# Side-chain swaps in a minibinder against methionine–tRNA ligase

The target was methionine–tRNA ligase.

Target sequence: MAEEISYADFERVDIRVGTIIEASPFPEARKPAFKLLIDFGPEIGIKKSSAQITVHYTLETLIGRQVLGVVNFPPRQIGPFRSEVLTLGFEDGNGAIVLAAVEQPVPNGMKMM

Starting binder: GYSVNEQIGETEAYIAQLEEHKGEIAEDFAKNGGSRILVRQIDELYRKRLRQANARLAALKREAAQ

Structure prediction before any mutation:
């Protein structure tokens, strides 16, 4: 179990709601993955991300889906692709990834609290 | 908490991103034979966001002029 933190520590991880507006194959990735464009609203903008979510999701089922992303990591270069956001999810009981999501619609760009 | 002029600039940049990506969708579809349903889905998402962003931009410009 990780060390205790303060509420201020929690707030330093900038987790926002966004909507997937594009999804495409990512053949350059070492493991099966999709590339994503995620709309986090006017303040944050449209950001690039990738995720190993090819087992439970298709390109079509991803479009319009709200997700959670950490927006304040440094960008990470993955071959020719510059990933700007960590899209959040969990391993299921079989090692596939399931996206973290909001239970009801939330305006894009709202911060987790 | 920042100025109306800063919000105008952000909204204009966001609109520019939307228009750039929307134009890229039309080109990608033409080249790759993408799903007609998927392209329509994506196009509708962009159109909705552009309408909302342009409405916000107009409201911000009215506020700045007062």
């Amino acid at each position: 179990m990780a060390e205790e933190i303060s509420y201020a520590d929690f707030e330093r991880v900038d987790i926002r709601v966004g909507t997937i507006i594009e999804a495409s194959p990512f053949p350059e990735a070492r493991k099966p993955a999709f590339k994503l464009l995620i709309d986090f609203g006017p303040e944050i903008g449209i950001k690039k991300s990738s995720a190993q979510i090819t087992v439970h999701y298709t390109l079509e089922t991803l479009i319009g889906r709200q997700v959670l992303g950490v927006v304040n990591f440094p960008p990470r270069q993955i071959g020719p692709f510059r990933s700007e956001v960590l899209t959040l999810g969990f391993e299921d009981g079989n090692g596939a990834i399931v996206l973290a999501a909001v239970e009801q619609p939330v305006p894009n760009g709202m911060k987790m609290m | 908490g920042y100025s109306v002029n800063e919000q105008i600039g952000e909204t204009e940049a966001y609109i520019a991103q939307l228009e750039e990506h929307k134009g890229e969708i039309a080109e990608d579809f033409a080249k790759n034979g993408g799903s007609r349903i998927l392209v329509r889905q994506i196009d509708e998402l962009y159109r909705k966001r552009l309408r909302q962003a342009n409405a916000r931009l107009a409201a911000l410009k009215r506020e700045a002029a007062q």

All structures and binding outcomes here were predicted by computer, not measured.

## Glu10Gly

The Glu10Gly variant was predicted to bind less strongly than the starting design. Glu10, in the binder's first helix, had rested against target Glu43, and with glycine the binder could not be placed reliably. Glycine has no side chain and tends to destabilize helices, and either property may have mattered.

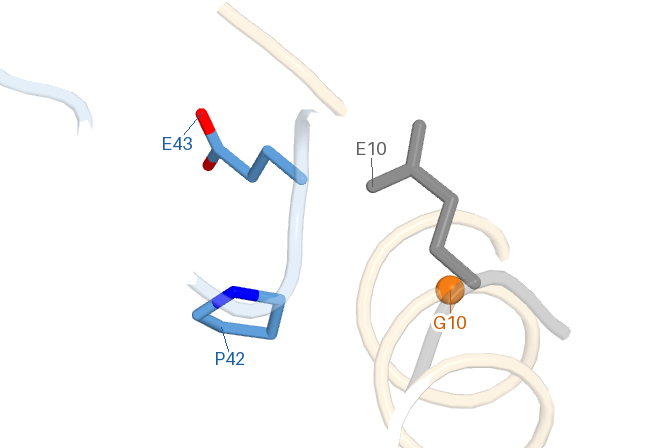
Glu10Gly near target Pro42 and Glu43, with the old side chain in gray, the new residue in orange and target residues in blue. Dashes in these pictures mark polar contacts in a single prediction; a bond that most other predictions lack is treated as absent in the text.

## His21Val

His21Val was computed to be unfavorable for binding. The first-helix histidine had lain against target Leu37 and Ile46, whereas the variant had no dependable pose. Valine is hydrophobic but was perhaps too short to reach them.

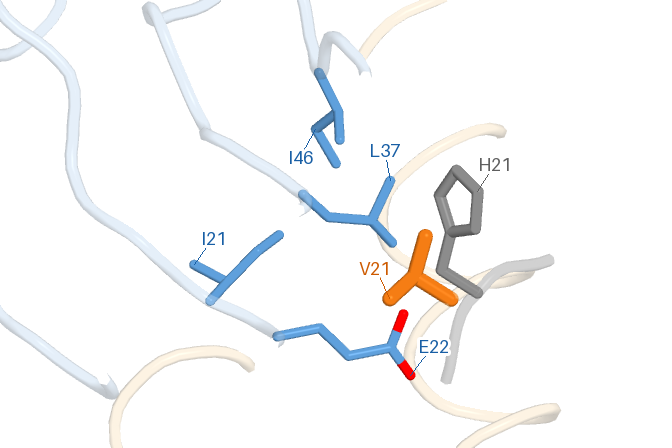
His21Val beside target Ile21, Glu22, Leu37 and Ile46.

## Arg49Phe

Arg49Phe made the binder far more potent at binding in the model, and the variant became the current lead. In the second helix, arginine had touched target Ile21 and formed a salt bridge with Asp39. Phenylalanine instead covered target Thr19, Ile21 and Asp39, suggesting that burying this strand surface was worth more than pairing charges. Binder Tyr14 also gained contact with target Gly45, and binder Arg56 with target Pro42.

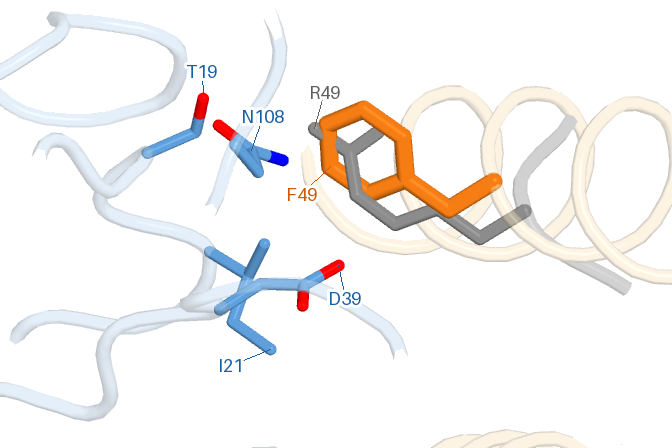
Arg49Phe with target Thr19, Ile21, Asp39 and Asn108.

## Leu45Arg

The Leu45Arg variant was expected to bind far less strongly than the current lead. Leucine, in the second helix, had nestled against target Ile21, Ile63 and Gly64. Arginine left the pose uncertain, probably because its charge was costly to bury in this nonpolar patch.

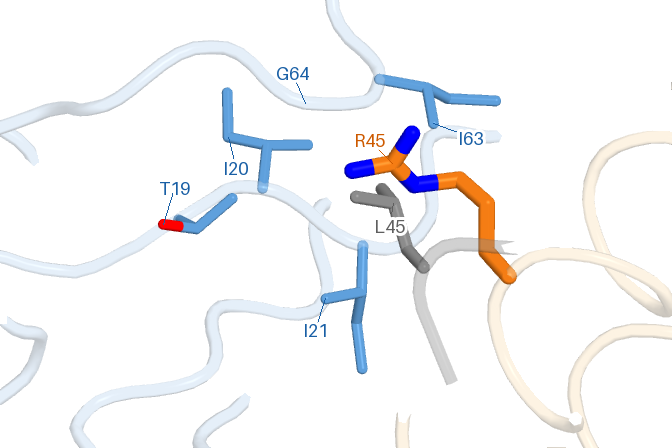
Leu45Arg among target Thr19, Ile20, Ile21, Ile63 and Gly64.

## Gln41Lys

Gln41Lys was unfavorable for predicted binding. The second-helix glutamine had touched target Ile63 and hydrogen-bonded to the backbone of Glu60. Lysine kept these interactions and added a bond to the Ile63 backbone. However, binder His21, Leu38 and Ile42 lost contact with target Leu37, Leu59 and Glu22, respectively, which may have outweighed the gain.

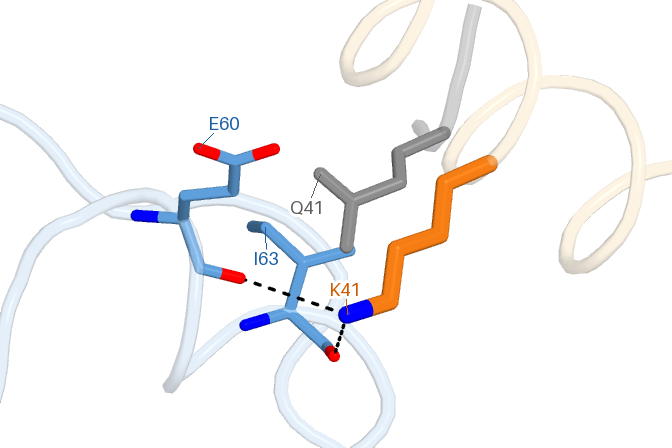
Gln41Lys beside target Glu60 and Ile63.

## Glu10Gln and Ile25Leu

Together, Glu10Gln and Ile25Leu gave a predicted rise in binding potency, and both were carried forward. The old first-helix residues had leaned on target Glu43 and Glu22, respectively. Gln10 only grazed target Pro42 and Glu43, and Leu25 hardly reached Glu22. Binder Tyr2 gained contact with target Glu43, while binder Tyr14 left Gly45. Removing a negative charge near Glu43 may have helped, but neither swap was tested alone.

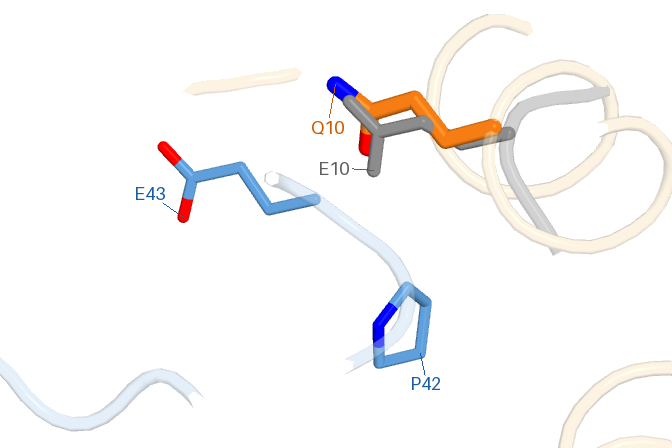
Glu10Gln beside target Pro42 and Glu43.

## Tyr46His and Arg56Val

The variant with Tyr46His and Arg56Val, both in the second helix, was modelled as binding less strongly than the current lead. Histidine kept tyrosine's hydrogen bond to target Glu22 but lost its packing against Ile21 and Glu22, while valine gave up arginine's contact with target Pro42. Binder Leu45 also left target Gly64. New hydrogen bonds elsewhere apparently did not compensate, though the cost could not be assigned to either swap.

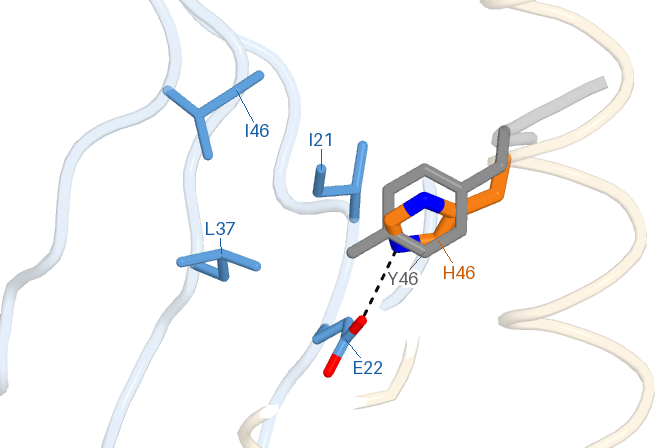
Tyr46His with target Ile21, Glu22, Leu37 and Ile46.

## Gln17Trp and Leu38Met

Gln17Trp with Leu38Met was predicted to be highly unfavorable for binding. In the first helix, tryptophan touched target Ile21 and Ile46 but lacked glutamine's hydrogen bond to the Ile46 backbone. In the second, methionine kept leucine's contacts with target Glu60 and Ile63 but not Leu59. Binder Leu18 and His21 also lost their packing. The bulky indole may have displaced these neighbors, although its effect was not isolated.

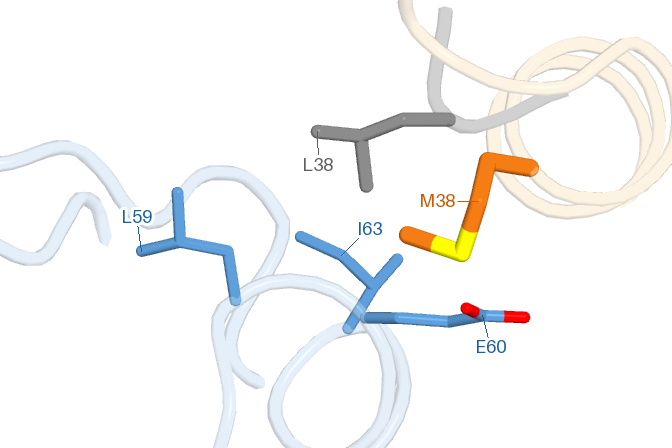
Leu38Met near target Leu59, Glu60 and Ile63.

## Ile42Trp

Ile42Trp was expected to make the binder far less potent at binding. Like the second-helix isoleucine, tryptophan lay against target Glu22 and Ile63, and it added a hydrogen bond to the target's Ile21 backbone. These contacts did not explain the decline, though the ring may have been too large for the site.

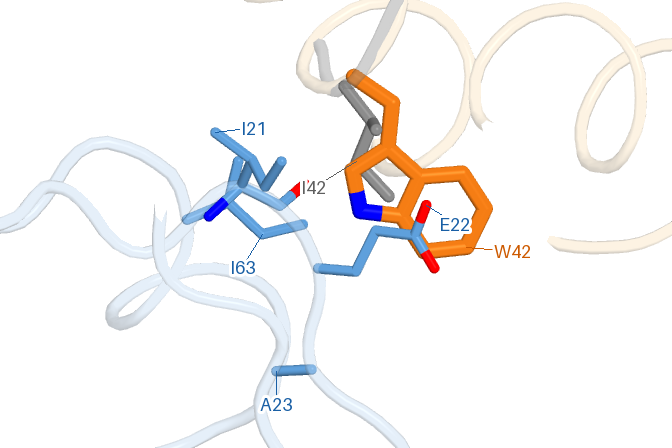
Ile42Trp with target Ile21, Glu22, Ala23 and Ile63.

## Tyr14Phe

The Tyr14Phe variant was computed to bind far less strongly. The first-helix tyrosine had rested on target Asp39, Gly41 and Pro42 and hydrogen-bonded to Asp39. Phenylalanine lacks only the hydroxyl, yet no trustworthy pose emerged, suggesting that this bond anchored the binder.

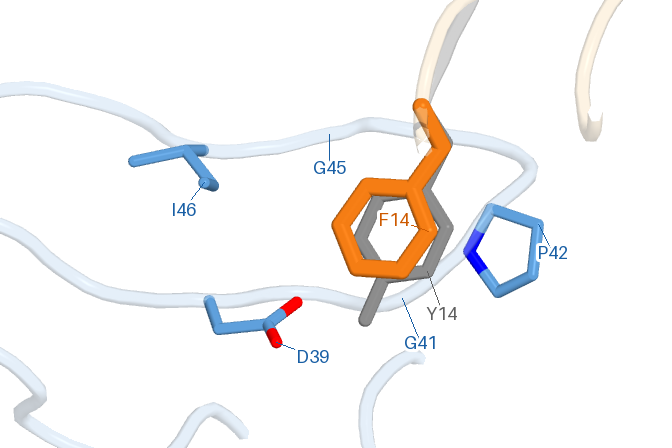
Tyr14Phe, overlaid on the earlier design's pose, with target Asp39, Gly41, Pro42, Gly45 and Ile46.

## Ile42Thr

Ile42Thr was roughly neutral for predicted binding and was not retained. Threonine kept isoleucine's contact with target Glu22, lost that with Ile63 and hydrogen-bonded to the Ile21 backbone. The polar gain may have balanced the lost packing.

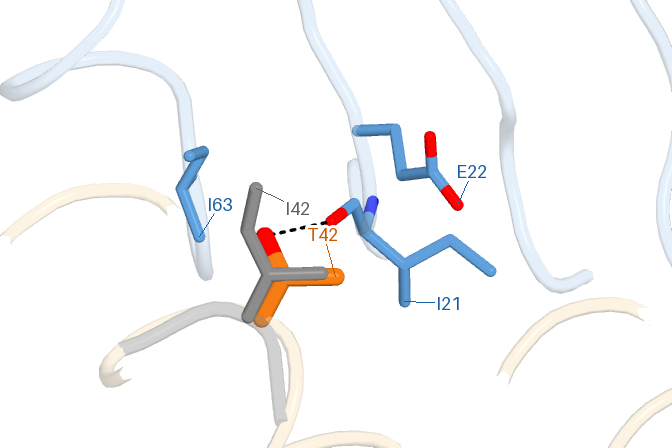
Ile42Thr beside target Ile21, Glu22 and Ile63.

## Gln41Ala

Gln41Ala left the modelled binder about equally potent at binding, so the current lead stood. In that lead, glutamine touched target Ile63 and bonded to the backbones of Glu60 and Ile63, whereas alanine made no lasting contact. Those bonds evidently added little, perhaps because water could replace them.

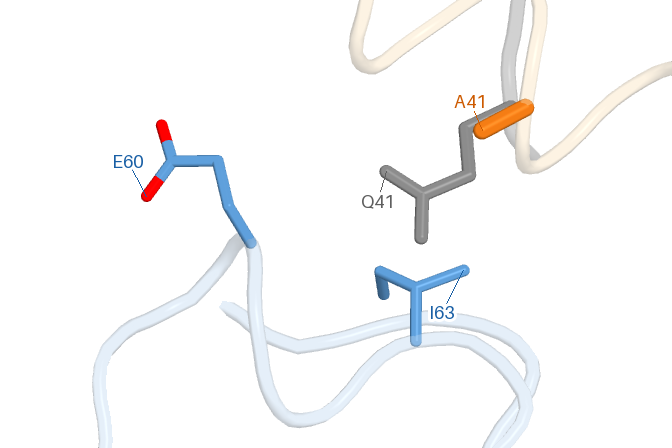
Gln41Ala near target Glu60 and Ile63.

## Gln10Glu and Leu18Tyr

The variant combining Gln10Glu and Leu18Tyr was predicted to bind less strongly. Glutamate pressed against target Pro42 and Glu43, which glutamine had only brushed. In the same helix, tyrosine kept leucine's contact with target Ile46, reached Ile21 and hydrogen-bonded to Asp39. Binder Glu24 gained a salt bridge to target Lys48, but binder Tyr2 and Phe49 lost their packing against target Glu43 and Asp39, respectively. Restored charge repulsion or crowding around Asp39 could each have been responsible.

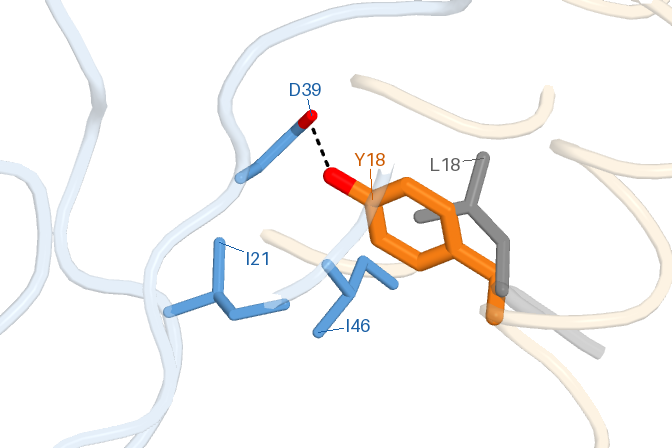
Leu18Tyr with target Ile21, Asp39 and Ile46.

## Gln10Asn and Phe49Asn

Gln10Asn with Phe49Asn was unfavorable for computed binding. Asn10 settled against target Glu43, while Asn49 exchanged the ring's packing across target Thr19, Ile21 and Asp39 for a hydrogen bond to Asp39. Binder Leu45 also lost contact with target Gly64. The result fitted a preference for nonpolar coverage at binder position 49, although Asn10 may have contributed.

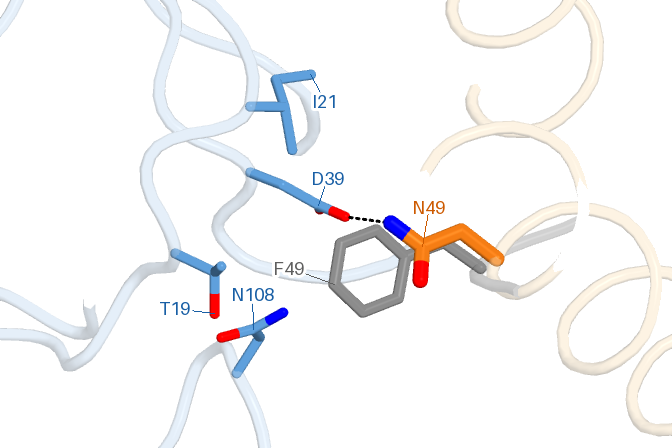
Phe49Asn with target Thr19, Ile21, Asp39 and Asn108.

## Ile42Ser

Ile42Ser was predicted to make the binder more potent at binding, and the variant became the current lead. Serine gave up isoleucine's packing against target Glu22 and Ile63 and hydrogen-bonded to the Ile21 backbone. Binder Leu25 now rested on target Glu22, and binder Tyr2 bonded to target Glu43. Because tryptophan and threonine had also bonded to that backbone, serine's advantage probably lay in its small size.

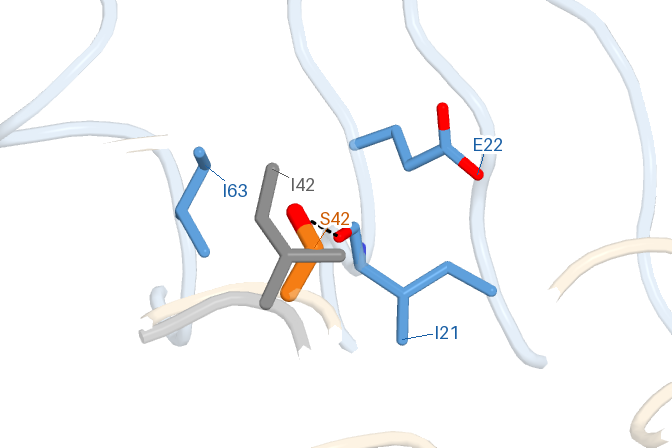
Ile42Ser beside target Ile21, Glu22 and Ile63.

## Gln41Ile

The Gln41Ile variant was expected to bind far less strongly. Isoleucine kept contact with target Ile63 but lost glutamine's bond to Glu60, instead meeting target Ile21 through packing and a backbone-to-backbone hydrogen bond. The binder shifted, and despite new contacts, its Tyr2, Leu25 and Leu38 lost interactions with target Glu43, Glu22 and Leu59, respectively. Since alanine had been tolerated, the branched side chain seemed a likelier cause than the missing bond.

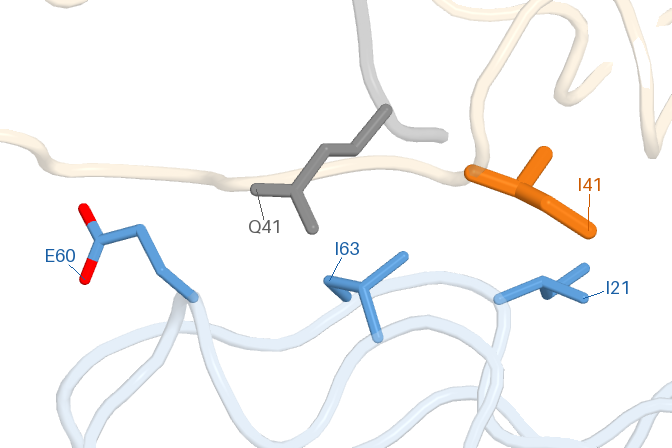
Gln41Ile with target Ile21, Glu60 and Ile63.

## Glu10Gln, Ile25Leu, Ile42Ser and Arg49Phe combined

The best design carried these four swaps. It had a confidently modelled interface and was predicted to bind far more strongly than the starting design.

Final binder: GYSVNEQIGQTEAYIAQLEEHKGELAEDFAKNGGSRILVRQSDELYRKFLRQANARLAALKREAAQ

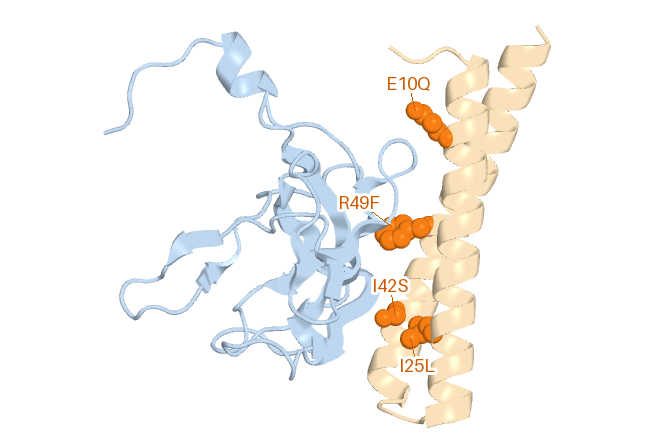
The final complex, with the target in pale blue, the binder in pale orange and side chains that differ from the start as orange spheres.

## What the target wanted from a binder

The predictions favored nonpolar coverage around target Ile21 and Ile63, supplied by binder Leu45 and Phe49 and probably supported by Leu38 and Tyr46. Nearby, binder position 42 did best with a small serine bonded to the target backbone. On the first helix, they favored Tyr14 with its hydroxyl directed at target Asp39, and His21 against target Leu37 and Ile46. Support for binder Gln10, Gln17, Leu18 and Leu25 came only from paired swaps.

The binder changes to avoid were glycine at position 10, loss of the hydroxyl at 14, valine at 21, lysine or isoleucine at 41, a bulky ring at 42 and a charged arginine at 45. Added hydrogen bonds alone were a poor guide to predicted binding, which seemed to depend more on whether a side chain fitted without disturbing its neighbors.